Designing a minibinder against a TerB family protein

The target is a TerB family tellurite resistance protein from Myxococcia, possibly a single domain of it: MRLEFFSPQDLSFEQVKVLTHALFAVARVDGVHDNEMALIREFYESCARKGDPRLEDIAGGAFSVDDAKPLFDTPEAKQLFIKSLILLAFADGQYAVVEDDLIREYGAALGLSKEELDNLHEATKEYLLSSLAHIQNLDALKEVRRRLDPH

The starting binder: SSYQRKFILFVLNRLLMLIKTPSELLETAKILIEIAKNSENEEVREVGEFNEEIIEESGGGLSEEELKKINRALFKILAKYDDEFVEYFLSQ

A model of the two together, with the target as the first chain:
Amino acid sequence: MRLEFFSPQDLSFEQVKVLTHALFAVARVDGVHDNEMALIREFYESCARKGDPRLEDIAGGAFSVDDAKPLFDTPEAKQLFIKSLILLAFADGQYAVVEDDLIREYGAALGLSKEELDNLHEATKEYLLSSLAHIQNLDALKEVRRRLDPH
Amino acid sequence: SSYQRKFILFVLNRLLMLIKTPSELLETAKILIEIAKNSENEEVREVGEFNEEIIEESGGGLSEEELKKINRALFKILAKYDDEFVEYFLSQ
Repeated sequence: MRLEFFSPQDLSFEQVKVLTHALFAVARVDGVHDNEMALIREFYESCARKGDPRLEDIAGGAFSVDDAKPLFDTPEAKQLFIKSLILLAFADGQYAVVEDDLIREYGAALGLSKEELDNLHEATKEYLLSSLAHIQNLDALKEVRRRLDPH
Repeated sequence: SSYQRKFILFVLNRLLMLIKTPSELLETAKILIEIAKNSENEEVREVGEFNEEIIEESGGGLSEEELKKINRALFKILAKYDDEFVEYFLSQ
């Protein structure tokens, strides 16, 4: 049984917008990376409801960590914010030094110590590796299908 | 949270696609199509049927990138409308 990785609370739309800006800032730090940009789009579009702004309408601004501080102001919310950025950095199978530097800059600005940031990085990596080991083959996917099909 | 679960699902899908062969990508797409076609949600069924047609019309000639696009489209629509898929996938 994996340790609980998820925050129990859902994000407000304002938190989603600010997190989306931060995700773009990380994705752009070492040049444009199409896989990371597409991931952010797919995530936003899967969460957006009727009447929510289009990604294009919110994507153009520069991100400042000061925008995140009032919205991610509990320890749990700060951890969720930073873990989401770490997840993005892992998404292409490599964790770039330049992305790591930026994520750590943001974490420090939010008041997280080096030790806390190291722990978040390792916890996120451990979660992803455990999840991949569990679902990497077709038998895991076939079991998901069987559980979703009552017949 | 719902947002966190969906983001993790998309990250895991991207990582899985990096380690899968084209044959495994095709088999994964077929499984996801079967799930999508049996959904109670019409939009999910339509995406499943559309992507099945792409595979059938290709005659096995889809590139690795085309197979990845199919997998991403299926994960996206399932993540949007099928909370049971998301919960079950991530609880494994």

All structures and binding effects described here are computed predictions, and none is a measurement.

1. The first variant is F7→Y + F10→I + L18→I + L90→G. Predicted affinity falls sharply, and no reliable complex emerges. In the starting binder, F7 sits among target L23, L39, F43, S84, L87 and L88. Tyrosine may bury an unpaired hydroxyl in that oily pocket, though any of the swaps could contribute.

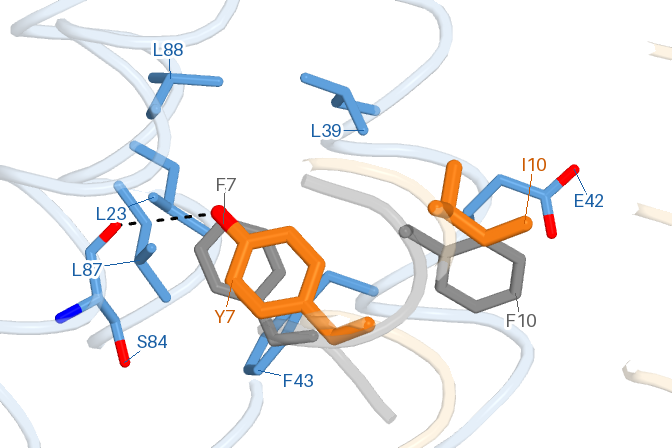
F7→Y + F10→I near target L23, L39, E42 and F43, with old side chains gray, new ones orange and target residues blue. In every panel, a dashed line is a polar contact in that particular model; the text goes by what most predictions agree on, which may be fewer bonds.

2. With I8→M + K80→Y + E84→F + L90→W, predicted affinity falls. Binder M8 additionally reaches target L128, and W90 trades a backbone hydrogen bond to target R2 for packing against F6 and Y127. But the binder's first helix loses contacts with target F43 and S46, which may outweigh those gains.

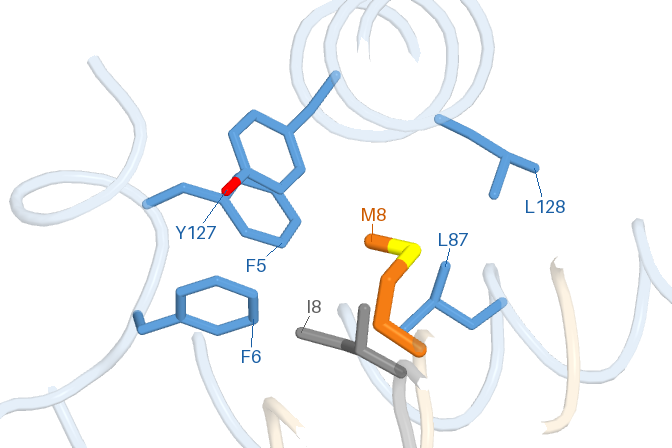
I8→M beside target F5, F6, L87, Y127 and L128.

3. Next comes L18→K + I35→M + Y88→V + L90→A, and predicted affinity rises. Binder K18 adds a hydrogen bond to the backbone of target D92, an acidic residue that plausibly suits lysine better than leucine. Binder M35 extends to target V144, while the smaller V88 and A90 give up contacts with target R147 and R2. All four swaps enter the parent sequence, the best design so far.

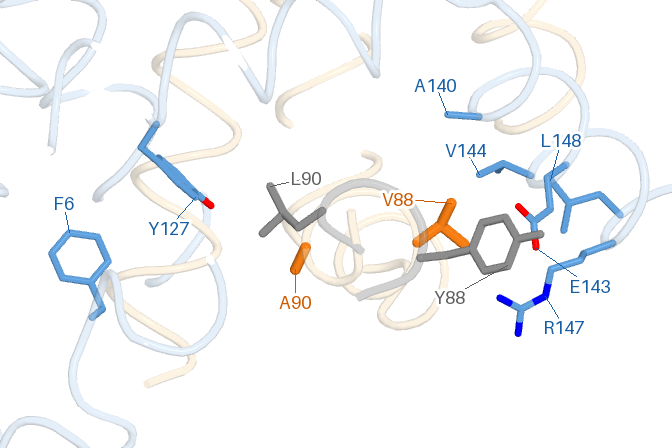
Y88→V + L90→A with target F6, Y127, V144 and R147.

4. K6→I + I8→T + L15→K + M35→F brings a steep fall in predicted affinity, leaving the binding mode uncertain. Binder L15 normally rests against target A91, L128 and L132, where a charge is probably costly to bury. Threonine also brings polarity to the spot facing target F5, F6 and Y127.

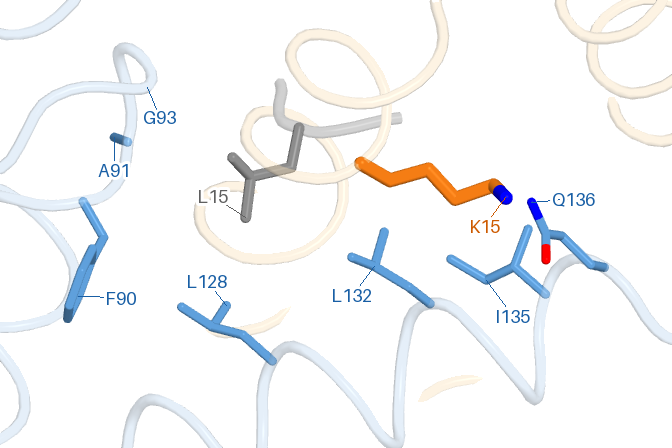
L15→K near target A91, L128 and L132.

5. For S1→T + F10→G + K18→W + K76→E, predicted affinity falls a long way, with no dependable placement. Glycine removes the binder ring that covers target L39 and F43, and tends to destabilize helices. Binder K76, previously paired with target E45, becomes an acid that may repel it.

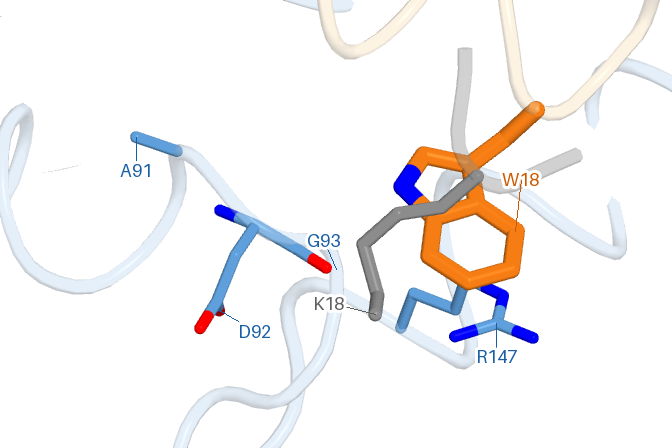
K18→W near target A91, D92 and G93.

6. We try Q4→E + K6→D + F7→Q + E84→N. Predicted affinity falls heavily, and the model cannot settle the complex. A likely cost is polar glutamine replacing binder F7 in its hydrophobic pocket. The binder also puts new acids where it touched target F6, L80 and F43.

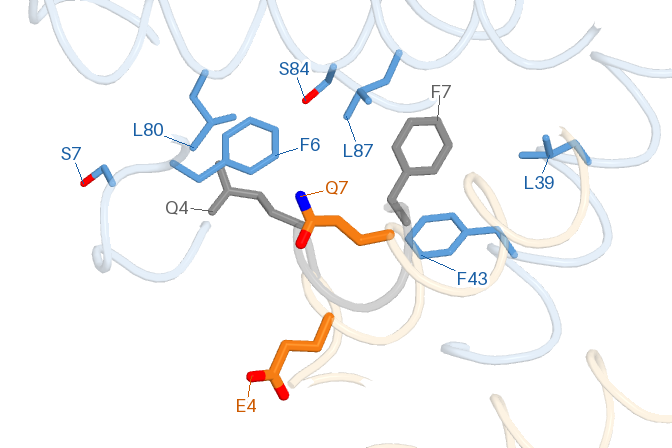
F7→Q + Q4→E, laid onto the earlier design's pose, near target F6, F43, L80 and L87.

7. Under K6→R + F7→R + V11→A, predicted affinity again falls sharply, without a trustworthy structure. Arginine offers a charge to the largely nonpolar pocket that held binder F7, and alanine shortens the side chain facing target L87 and A91. Both could weaken the first helix's hold.

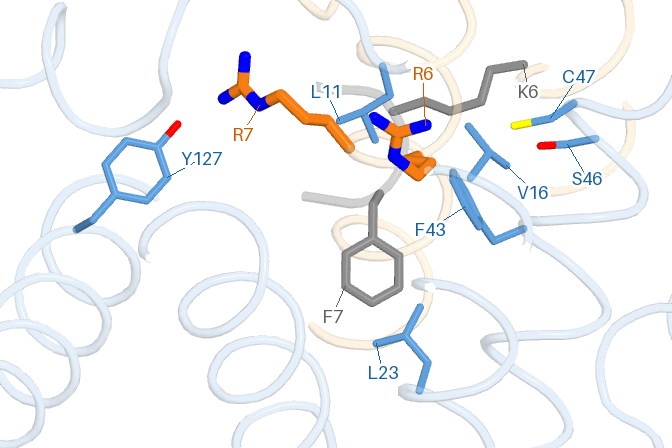
F7→R + K6→R, laid onto the earlier design's pose, near target L23, F43 and S46.

8. The variant Q4→W + L16→I + K18→Y shows a fall in predicted affinity. Binder W4 keeps target F6 and L80 and adds L11, S84 and L87, while I16 keeps leucine's partners. Binder Y18 hydrogen-bonds to target N35 instead of D92, and F7 loses target L88. These contacts do not clearly explain the decline.

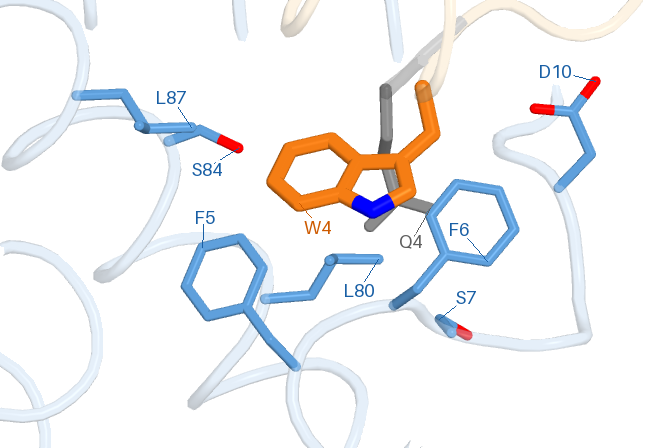
Q4→W among target F6, D10, L80, S84 and L87.

9. Predicted affinity for K6→Q + E34→I + F89→W falls far below the parent sequence's, and the pose is unresolved. Isoleucine cannot keep binder E34's salt bridge to target R145. Tryptophan may also be too bulky where binder F89 meets target I135 and L141.

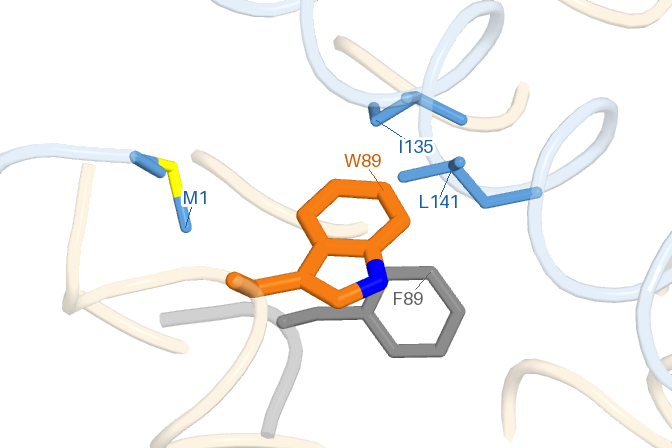
F89→W beside target M1, I135 and L141.

10. With F10→M + E34→I + K80→E, predicted affinity falls steeply, and no convincing arrangement appears. The bridge to target R145 is forfeited again, and an acid replaces binder K80 close to target E45. Methionine keeps binder position 10 hydrophobic, so the charge changes are plausible suspects.

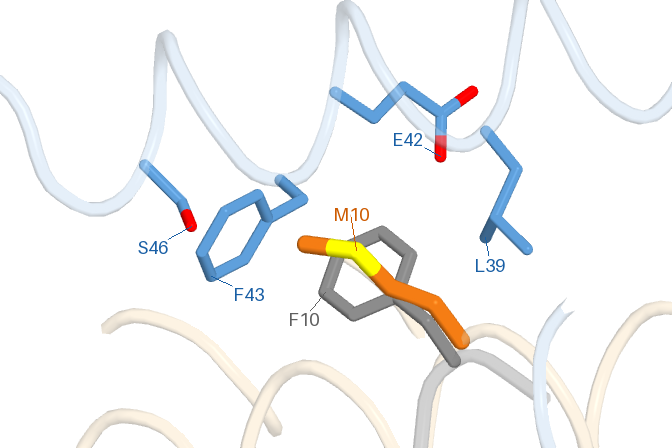
F10→M near target L39, E42, F43 and S46.

11. V11→T + V88→F + Q92→L produces a large fall in predicted affinity. Binder T11 still touches target L87 and A91, but brings a hydroxyl to that nonpolar surface, a possible penalty despite its similar shape. Binder F88 gains target R147, while L92 loses glutamine's hydrogen bond to target H134.

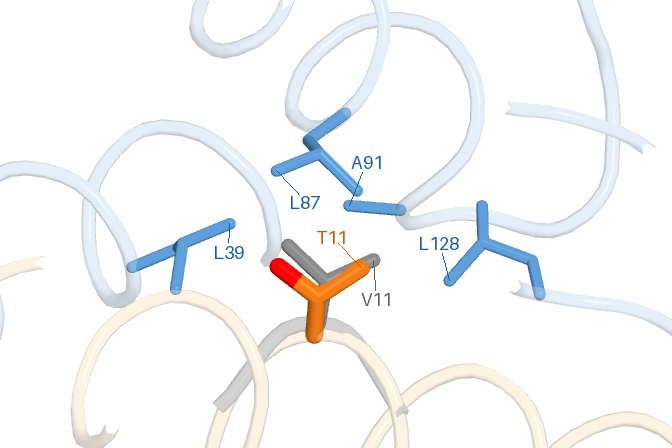
V11→T among target L39, L87, A91 and L128.

12. Now take Y3→R + R14→Y + K76→E: predicted affinity falls sharply. Binder R3 leaves the hydrophobic patch of target L11, V16 and F43 and ends up near the like charge of R49. The swaps at binder positions 14 and 76 remove salt bridges to target E42 and E45. Packing and electrostatics both seem to suffer.

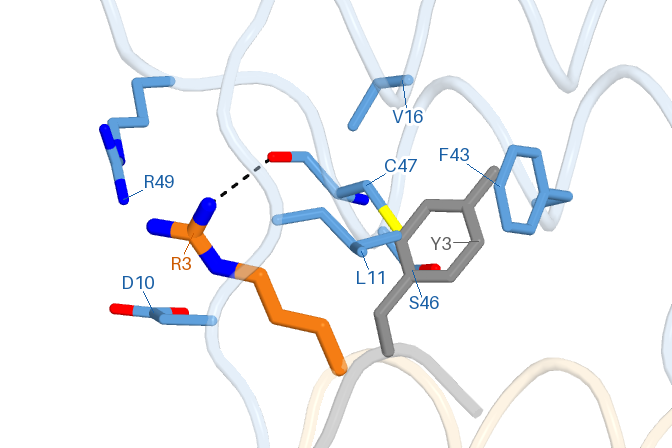
Y3→R with target L11, V16, F43 and R49.

13. With Q4→F + L32→Y + K76→F, predicted affinity rises sharply. Where glutamine touched target F6 and L80, binder F4 also reaches F5, L11, K83, S84 and L87, and its backbone hydrogen-bonds to D10. Binder F76 trades its salt bridge for packing along target E42, E45 and S46, while Y32 only grazes target L141. Filling the site around binder position 4 is a plausible cause, though no variant isolates it. This becomes the parent sequence.

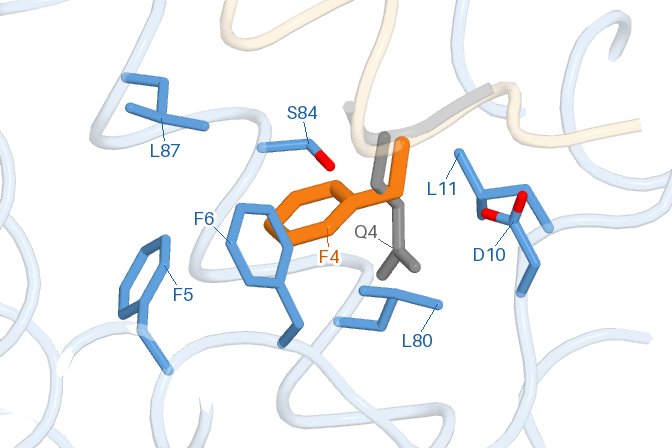
Q4→F among target F5, F6, L11, L80 and L87.

14. For Y3→K + F4→I + K18→Y + E27→F, the fall in predicted affinity is large. Binder I4 retains only target L80, suggesting that a short, branched side chain cannot fill the ring's place. Binder K3 gains a salt bridge to target D10 but loses S12 and F13, and binder F27 lets go of target L138.

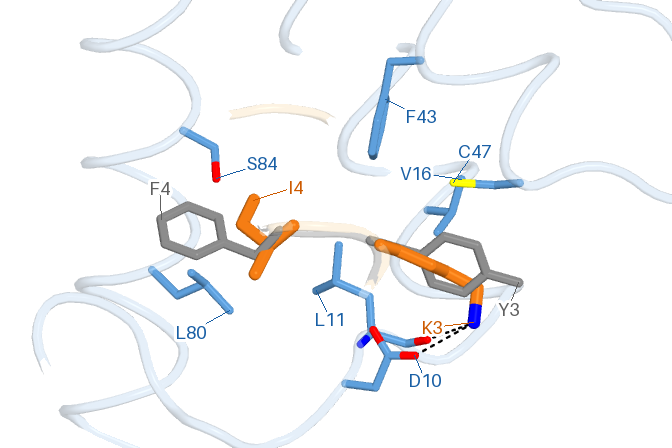
Y3→K + F4→I near target D10, L11, V16 and L80.

15. R5→M + I8→V + K80→R leaves predicted affinity essentially unchanged. Binder M5 still lies against target F6, and R80 repeats lysine's contacts with the target from E45 to R49. Binder V8 loses target F5 but keeps F6 and Y127. These positions appear tolerant of such swaps, and the parent sequence stays.

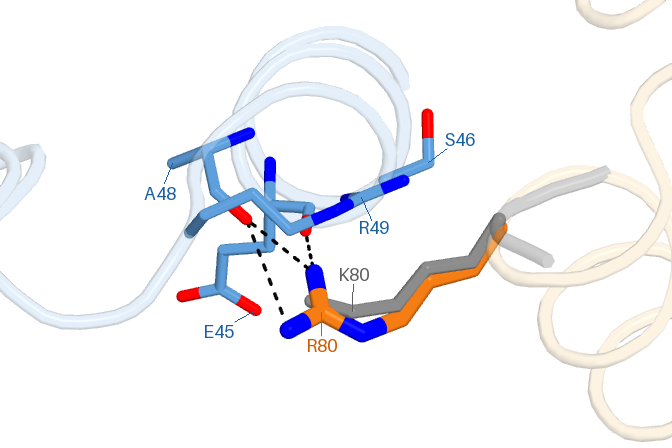
K80→R beside target E45, S46, A48 and R49.

16. With I8→V + F10→L + T28→A, predicted affinity rises. Binder L10 keeps target E42 and F43 but releases L39 and S46, and A28 only brushes target L138 and L141. Meanwhile binder F7 regains target L39, and R5 forms a salt bridge with target D10. Smaller side chains may let the helix seat better, although V8 brought no gain in the previous combination. All three swaps carry forward.

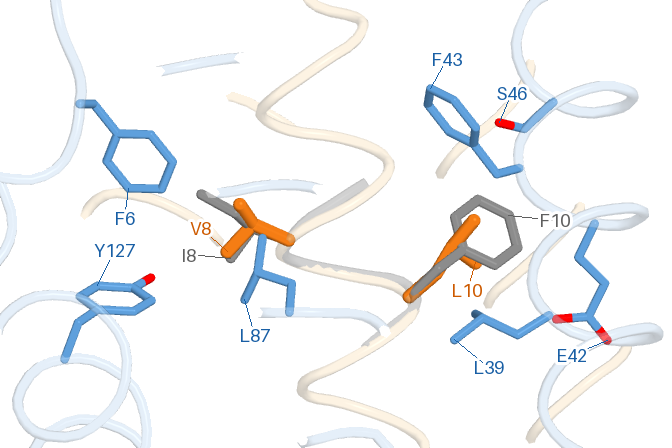
F10→L + I8→V with target F6, E42, F43 and Y127.

17. Predicted affinity for F7→A + L15→I + K20→E falls drastically, and the binder's placement becomes uncertain. Alanine would leave the pocket around target L23, F43 and L88 largely empty. Isoleucine changes the shape presented to target L128 and L132, whereas binder K20 had scarcely met the target.

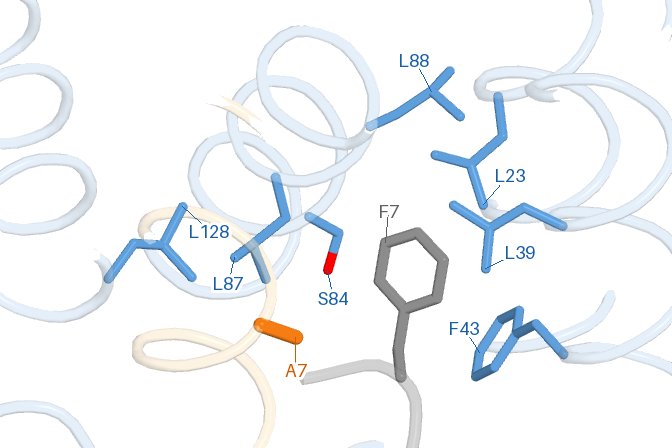
F7→A, laid onto the earlier design's pose, among target L23, F43, L87 and L88.

18. With F4→W + R5→A + E84→R, predicted affinity falls. Binder W4 keeps most of phenylalanine's partners and hydrogen-bonds to target S84, while R84 bonds to the backbone of target R147 and L148. Binder A5, however, loses the salt bridge to target D10 and most contact with F6. That loss, or tryptophan's bulk, may be responsible.

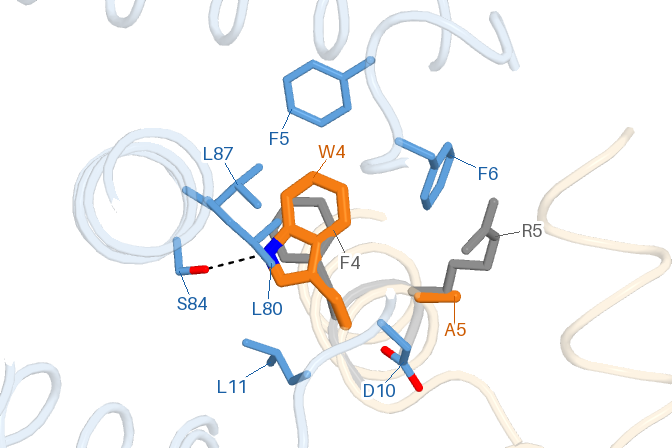
F4→W + R5→A near target F5, F6, D10 and S84.

The best design is variant 16, with predicted affinity far above the start: SSYFRKFVLLVLNRLLMKIKTPSELLEAAKIYIEMAKNSENEEVREVGEFNEEIIEESGGGLSEEELKKINRALFFILAKYDDEFVEVFASQ

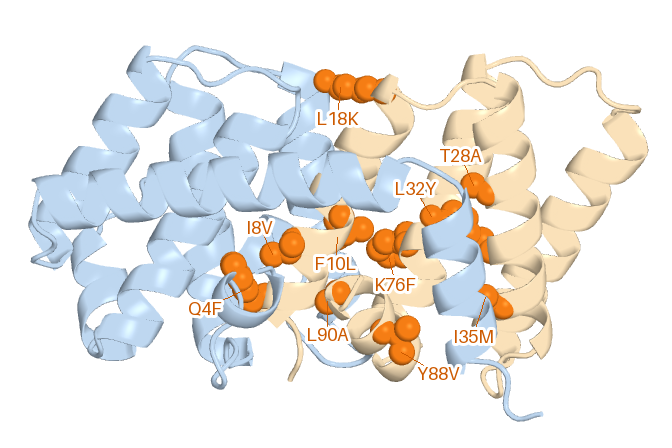
The final complex, target pale blue and binder pale orange, with side chains that differ from the start as orange spheres.

So what does this target want? The predictions favor a first helix anchored by aromatic side chains: binder Y3 against target L11 and V16, F4 among target F5, F6, L80 and L87, and F7 among target L23, F43 and L88. Nonpolar binder residues V8, L10, V11, L12, L15 and L16 continue that face, and smaller side chains suffice at 8 and 10. Binder I31, M35, V88 and F89 cover a second patch around target L141, V144 and L148, and F76 lies along target E42 to S46.

Around these patches, the predictions favor complementary charges: binder R5, R14 and K18 by target D10, E42 and D92, and binder E34 by target R145.

They disfavor replacing binder F7, putting polar groups at binder positions 11 or 15, and placing acids near target E45. Variants with tryptophan at binder position 4 also lose predicted affinity despite extensive contacts. Since swaps always come in groups, each single-position preference remains an inference.